User: What is the target, and where does the binder sit?

Advisor: It is a bacteriocin immunity protein from Companilactobacillus suantsaicola. The binder, a nanobody, sits on a helical surface of mixed charged and hydrophobic residues. All structures and binding changes here are computed predictions, not laboratory measurements.

User: The target sequence is: MIKEVFMNQKEREKLMMDRLSKTYSDPEVKQDKQLSELILKAATDVDNGDDCNMVSSRLCRSMSLHAVLLNNENKSLPKAGLDLYNEIVHQKNIYDGIATAAFLSGIWFN

The starting nanobody is: QVQLVESGGGLVQAEGSLRLSCLVSGDVDDYNPMGWYRQAPGKQREFVARIFSENFIDYADSVRGRFTISKDNSKKTLYLQMGSLQPEDTAVYYCRLREDPIYWGQGTQVTVSS

Numbering runs sequentially along each chain, without an antibody scheme. Which residues meet?

Advisor: The nanobody's CDR1 lies by target K14 and D18. CDR2 covers target M17, Y24, L40 and A43 and reaches D47, while CDR3 meets target K10, E13 and D47. Each trial makes substitutions in the best nanobody so far, called the template.

User: True or false: R98N with E99D, in CDR3, changes binding very little.

Advisor: False; predicted binding improves, and this becomes the template. N98 gives up arginine's salt bridge to target E13 but hydrogen-bonds to the side chain and backbone of target D47. D99 keeps the salt bridge to target K10 and adds a backbone hydrogen bond to it. The shorter side chains may fit more closely, though neither can be credited alone.

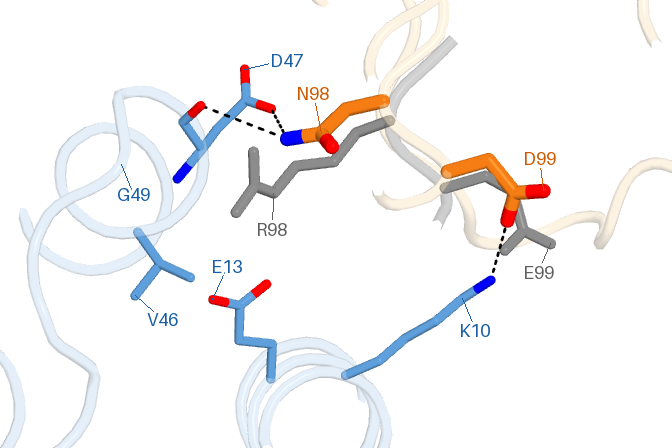
R98N and E99D by target K10, E13, V46 and D47, with old side chains gray, new ones orange and target residues blue. Each close-up shows one of several predicted models, with close polar atoms joined by dashes; some don't hold up in repeat predictions, and the text doesn't count them.

User: Estimate whether S53T in CDR2 with D100G in CDR3 improves, impairs or maintains binding.

Advisor: It likely impairs binding, so the template stays. T53 keeps serine's hydrogen bond to target S21. Glycine removes a negative charge near target E13, which ought to be welcome, but also loses aspartate's packing against target K10. The contacts leave the cause unsettled.

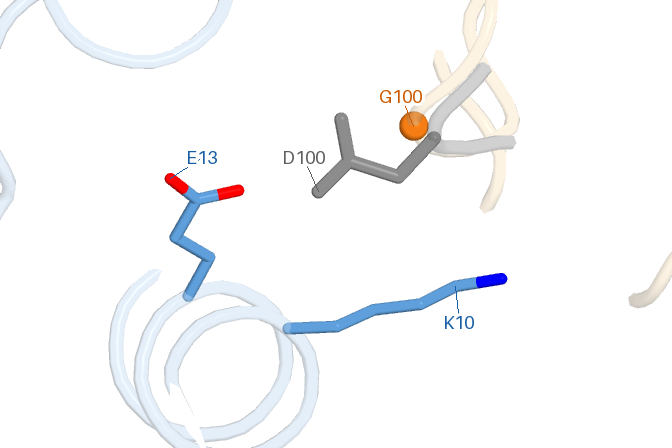
D100G near target K10 and E13.

User: Do P33I in CDR1, plus F52W and N55Q in CDR2, help or hurt?

Advisor: They hurt predicted binding badly, leaving no reliable bound arrangement. In the template, P33 touches target D47, N55 grazes the surface, and F52 lies against target M17, L40, A43, T44 and D47. Tryptophan may crowd that central spot, but any of the three could contribute.

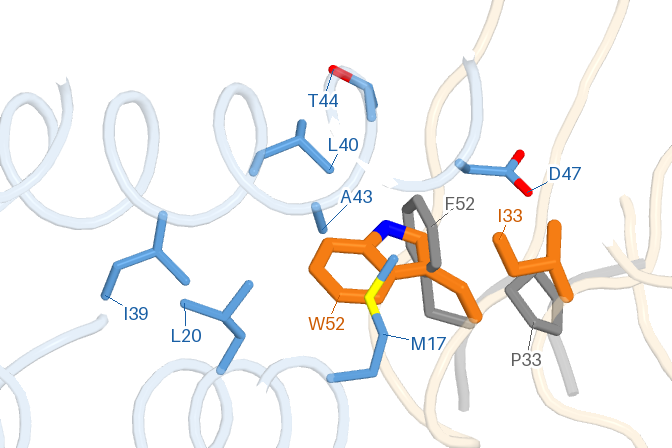
F52W and P33I, laid onto the earlier pose, near target M17, L40, A43 and D47.

User: Is N55S with F56L, both in CDR2, a favourable change?

Advisor: No, it is predicted to be unfavourable. S55 gains a hydrogen bond to the backbone of target S21. However, F56 spans target L20, S21, Y24, I39, L40 and A43, and leucine loses I39 and A43. The nanobody's R50 also loses its hydrogen bond to target N48. This hydrophobic patch may need the broader ring.

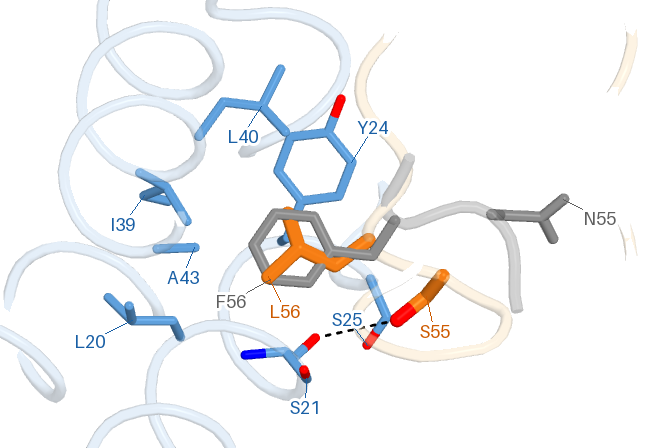
F56L and N55S by target S21, Y24, S25, I39 and A43.

User: Does F56L with D100G sacrifice binding strength?

Advisor: Yes, predicted strength falls sharply. L56 misses only target I39 this time, and G100 loses the packing against target K10. New contacts from the nanobody's N55 and D58 do not compensate. Such modest changes don't fully explain so large a drop.

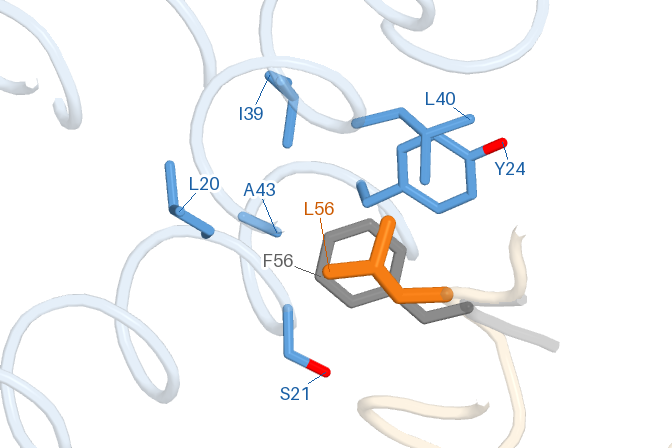
F56L among target L20, Y24, I39, L40 and A43.

User: Weaker or stronger: the binder with R50L in CDR2 and D99Q?

Advisor: Much weaker in the prediction, with no dependable placement on the target. In the template, R50 forms a salt bridge with target D47, hydrogen-bonds to N48 and rests against T44, while D99 pairs with target K10. Both replacements are uncharged, so the failure plausibly reflects losing these charge pairs.

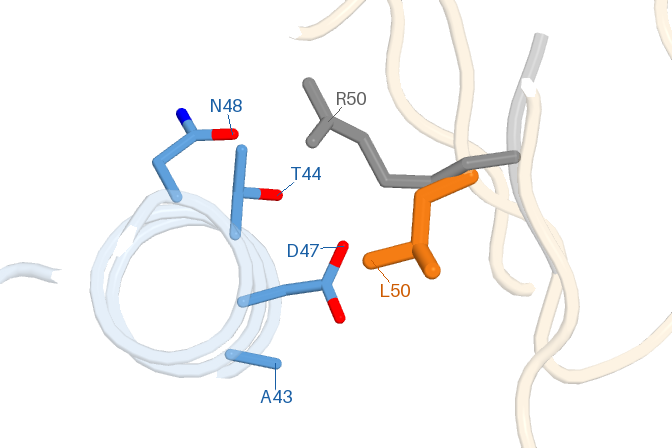
R50L by target T44, D47 and N48.

User: True or false: P33V, N98K and D100G together change binding very little.

Advisor: False; modelled binding improves, and all three enter the template. V33 touches target D47 as proline did. K98 trades asparagine's hydrogen bonds for a salt bridge with target E13, while G100 removes the like charge beside that glutamate. The nanobody's D29 also gains a salt bridge to target K10. Better charge matching is a reasonable inference, though D100G's appearance in losing variants suggests its value depends on context.

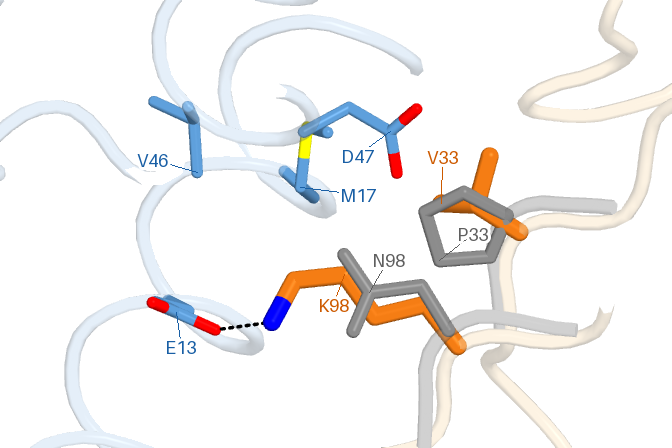
N98K and P33V near target E13, M17, V46 and D47.

User: Estimate what N32Y with V33F, in CDR1, does to binding.

Advisor: It likely improves binding, and both are carried forward. N32 had no steady contact, whereas Y32 lies against target M17 and D18 and hydrogen-bonds to D18. F33 extends beyond valine's contact with target D47 to reach E13, M17 and V46. The rings appear to cover underused surface, outweighing the lost salt bridge between nanobody D29 and target K14.

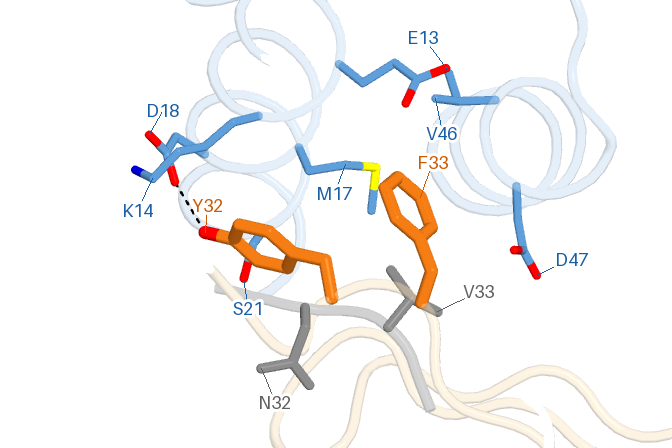
V33F and N32Y by target E13, M17, D18, V46 and D47.

User: Does Y32F with R96Y, in CDR3, help or hurt?

Advisor: It hurts predicted binding. F32 keeps the packing but lacks the hydroxyl that bonds to target D18. Y96 still hydrogen-bonds to target D47 but cannot replace arginine's salt bridge. The nanobody's S53 also loses its bond to target S21. Any of these polar losses could matter.

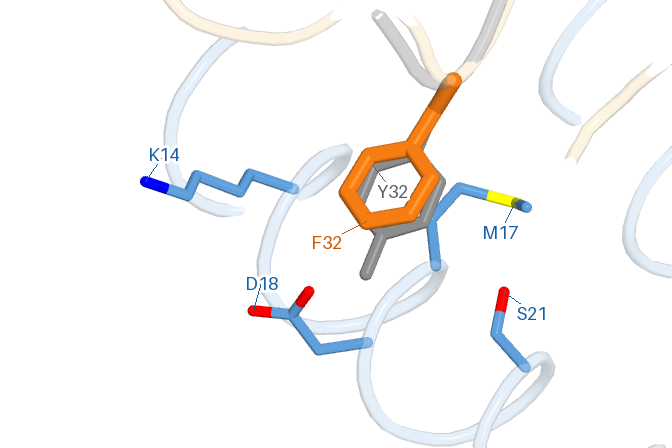
Y32F beside target M17 and D18.

User: Would Y32W with F56L be favourable?

Advisor: No, the prediction is strongly unfavourable. W32 lies against target M17, D18 and S21 but loses the hydrogen bond to D18. L56 retains only target Y24 and L40. Leucine has now covered less of this patch with each of its partners, which suggests it suits the position poorly.

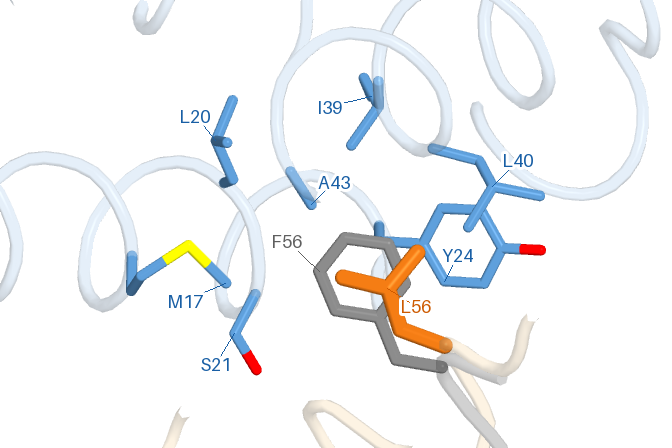
F56L near target L20, Y24, I39, L40 and A43.

User: Do R50L, S53N and R96Y sacrifice binding strength?

Advisor: Yes, a great deal is predicted to go, and no convincing complex emerges. The substitutions remove both arginines that pair with target D47 and alter the serine that bonds to target S21. Leaving that aspartate without its positive partners is a plausible cause.

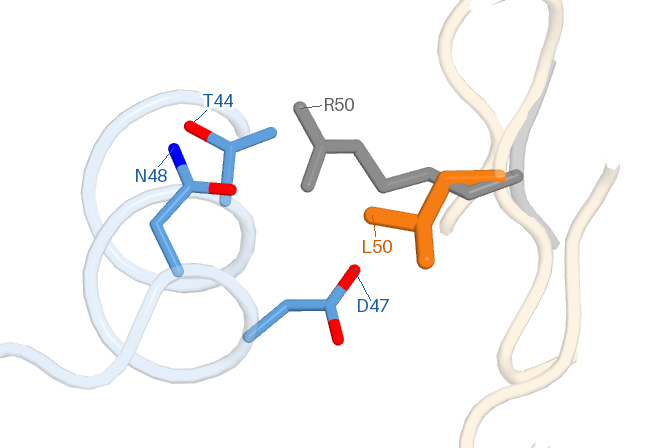
R50L, laid onto the earlier pose, by target T44, D47 and N48.

User: Weaker or stronger with R50Q and F56W?

Advisor: Far weaker by prediction, and the nanobody's position is uncertain. Glutamine is polar but cannot form R50's salt bridge with target D47. Tryptophan may be too bulky where F56 meets target Y24, I39 and L40. The two effects cannot be separated.

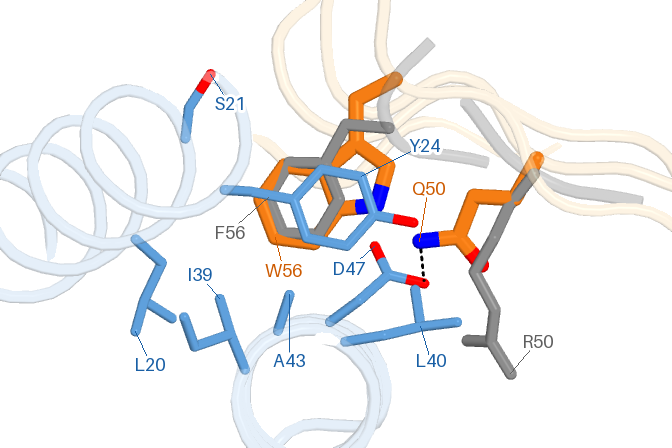
F56W and R50Q near target Y24, I39, L40 and D47.

User: True or false: Y32F with F33V changes binding very little.

Advisor: False; computed binding deteriorates. V33 touches only target D47, giving up E13, M17 and V46, and F32 loses steady contact altogether. The nanobody's D29 and Y31 pick up contacts with target K14, apparently too little in return. Since F32 did pack when F33 was present, the ring at 33 may help position its neighbour.

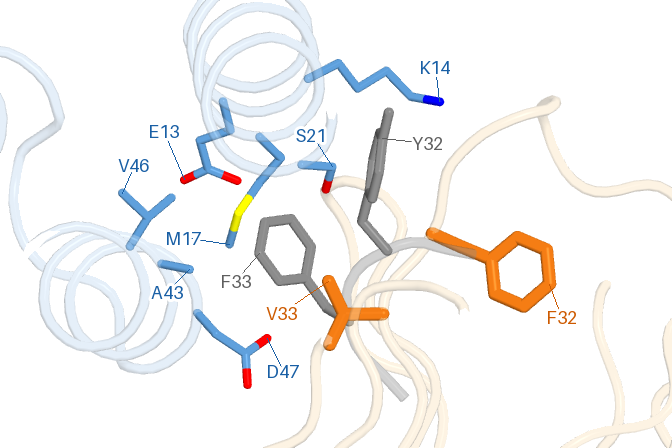
F33V and Y32F near target E13, M17, V46 and D47.

User: Estimate the effect of F33R with N55Y.

Advisor: It likely impairs binding severely. R33 gains a salt bridge to target E13 and keeps M17, but loses V46 and D47. The nanobody's Y32 also comes away from target M17 and D18, while Y55 only brushes the surface. An extra charge pair seems a poor exchange for the packing of both CDR1 rings.

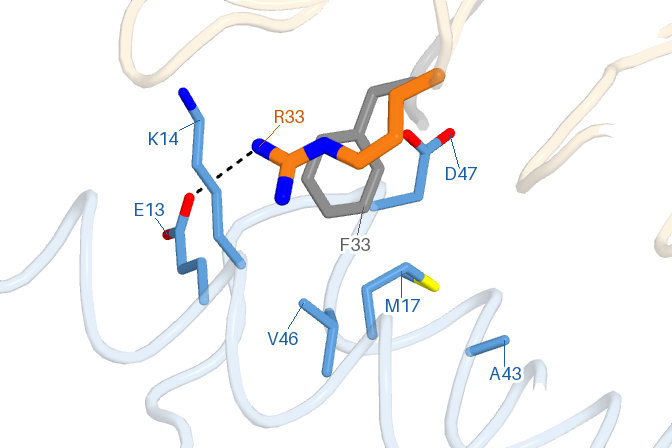
F33R by target E13, M17, V46 and D47.

User: Does R50K with F52W help or hurt?

Advisor: It hurts considerably in the prediction. K50 keeps the salt bridge to target D47 and the bond to N48, but loses T44, as does the nanobody's D58. W52 retains phenylalanine's contacts and adds a hydrogen bond to target D47. The contacts do not explain a loss this large.

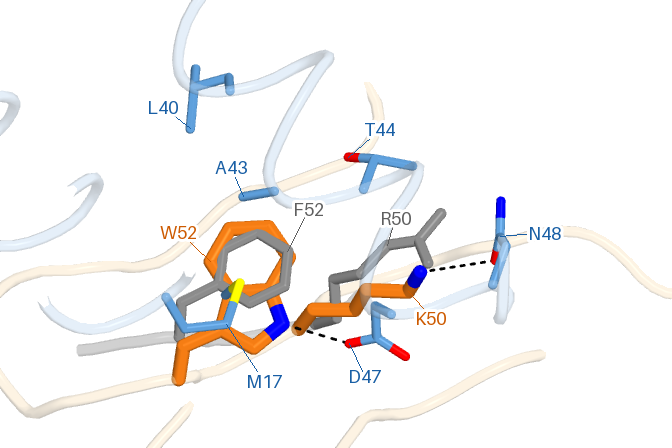
F52W and R50K by target M17, L40, T44, D47 and N48.

User: Is D29E, in CDR1, with N55H favourable?

Advisor: It is predicted to be about neutral, so the template stays. E29 preserves aspartate's packing and salt bridge with target K10, and H55, like asparagine, scarcely reaches target Y24. The flexible lysine can presumably meet an acid of either length.

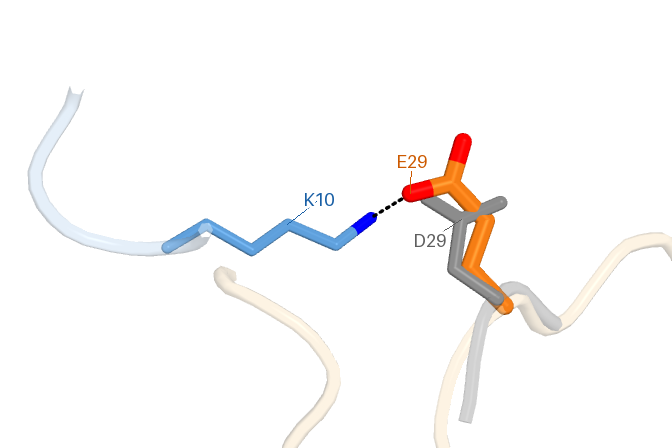
D29E beside target K10.

User: Does R50K with N55R sacrifice binding strength?

Advisor: Yes, predicted strength drops. K50 keeps the salt bridge with target D47 but loses T44 and N48, and the nanobody's F52 and D58 also lose target T44. R55 remains marginal. Charge alone seems insufficient at position 50, where arginine's broad, flat tip may hold several contacts together.

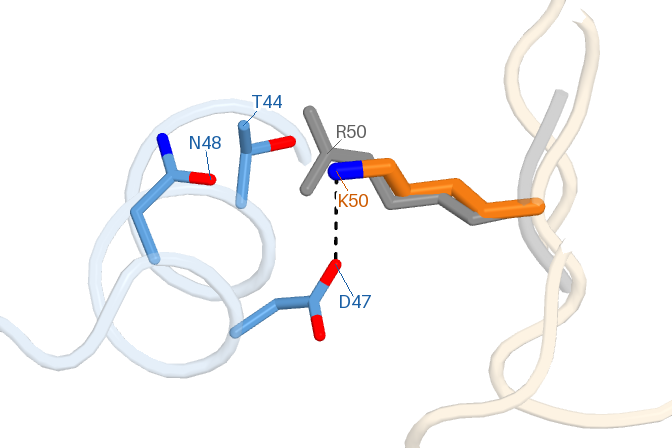
R50K by target T44, D47 and N48.

User: Which design is best overall?

Advisor: The template from trial 8, which carries N32Y, P33F, R98K, E99D and D100G relative to the start. It is predicted to bind far better, with a confidently modelled interface.

Its sequence is: QVQLVESGGGLVQAEGSLRLSCLVSGDVDDYYFMGWYRQAPGKQREFVARIFSENFIDYADSVRGRFTISKDNSKKTLYLQMGSLQPEDTAVYYCRLKDGPIYWGQGTQVTVSS

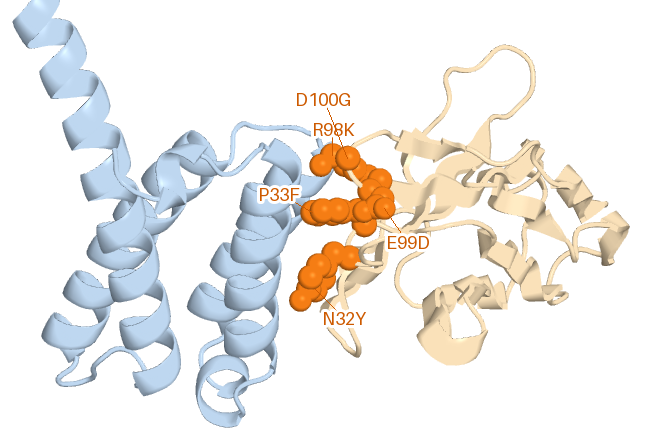
The final complex, with the target pale blue, the nanobody pale orange and side chains that differ from the start as orange spheres.

User: What does this target want from a binder?

Advisor: The predictions favour aromatic packing surrounded by matched charges. Nanobody F52 and F56 cover the hydrophobic patch around target L40 and A43. F33 covers target M17 and V46, and Y32 adds packing plus a hydrogen bond to target D18. Arginines at 50 and 96 pair with target D47, K98 meets target E13, and acids at 29 and 99 meet target K10. S53 supplies a small polar partner for target S21, while position 55 contributes little.

The predictions discourage replacing R50, even with lysine, putting leucine at 56 or tryptophan at 52 or 56, and giving up the ring at 33 or the tyrosine at 32. Because the substitutions came in combinations, these preferences are inferences, firmest where they recur, as at positions 50 and 56.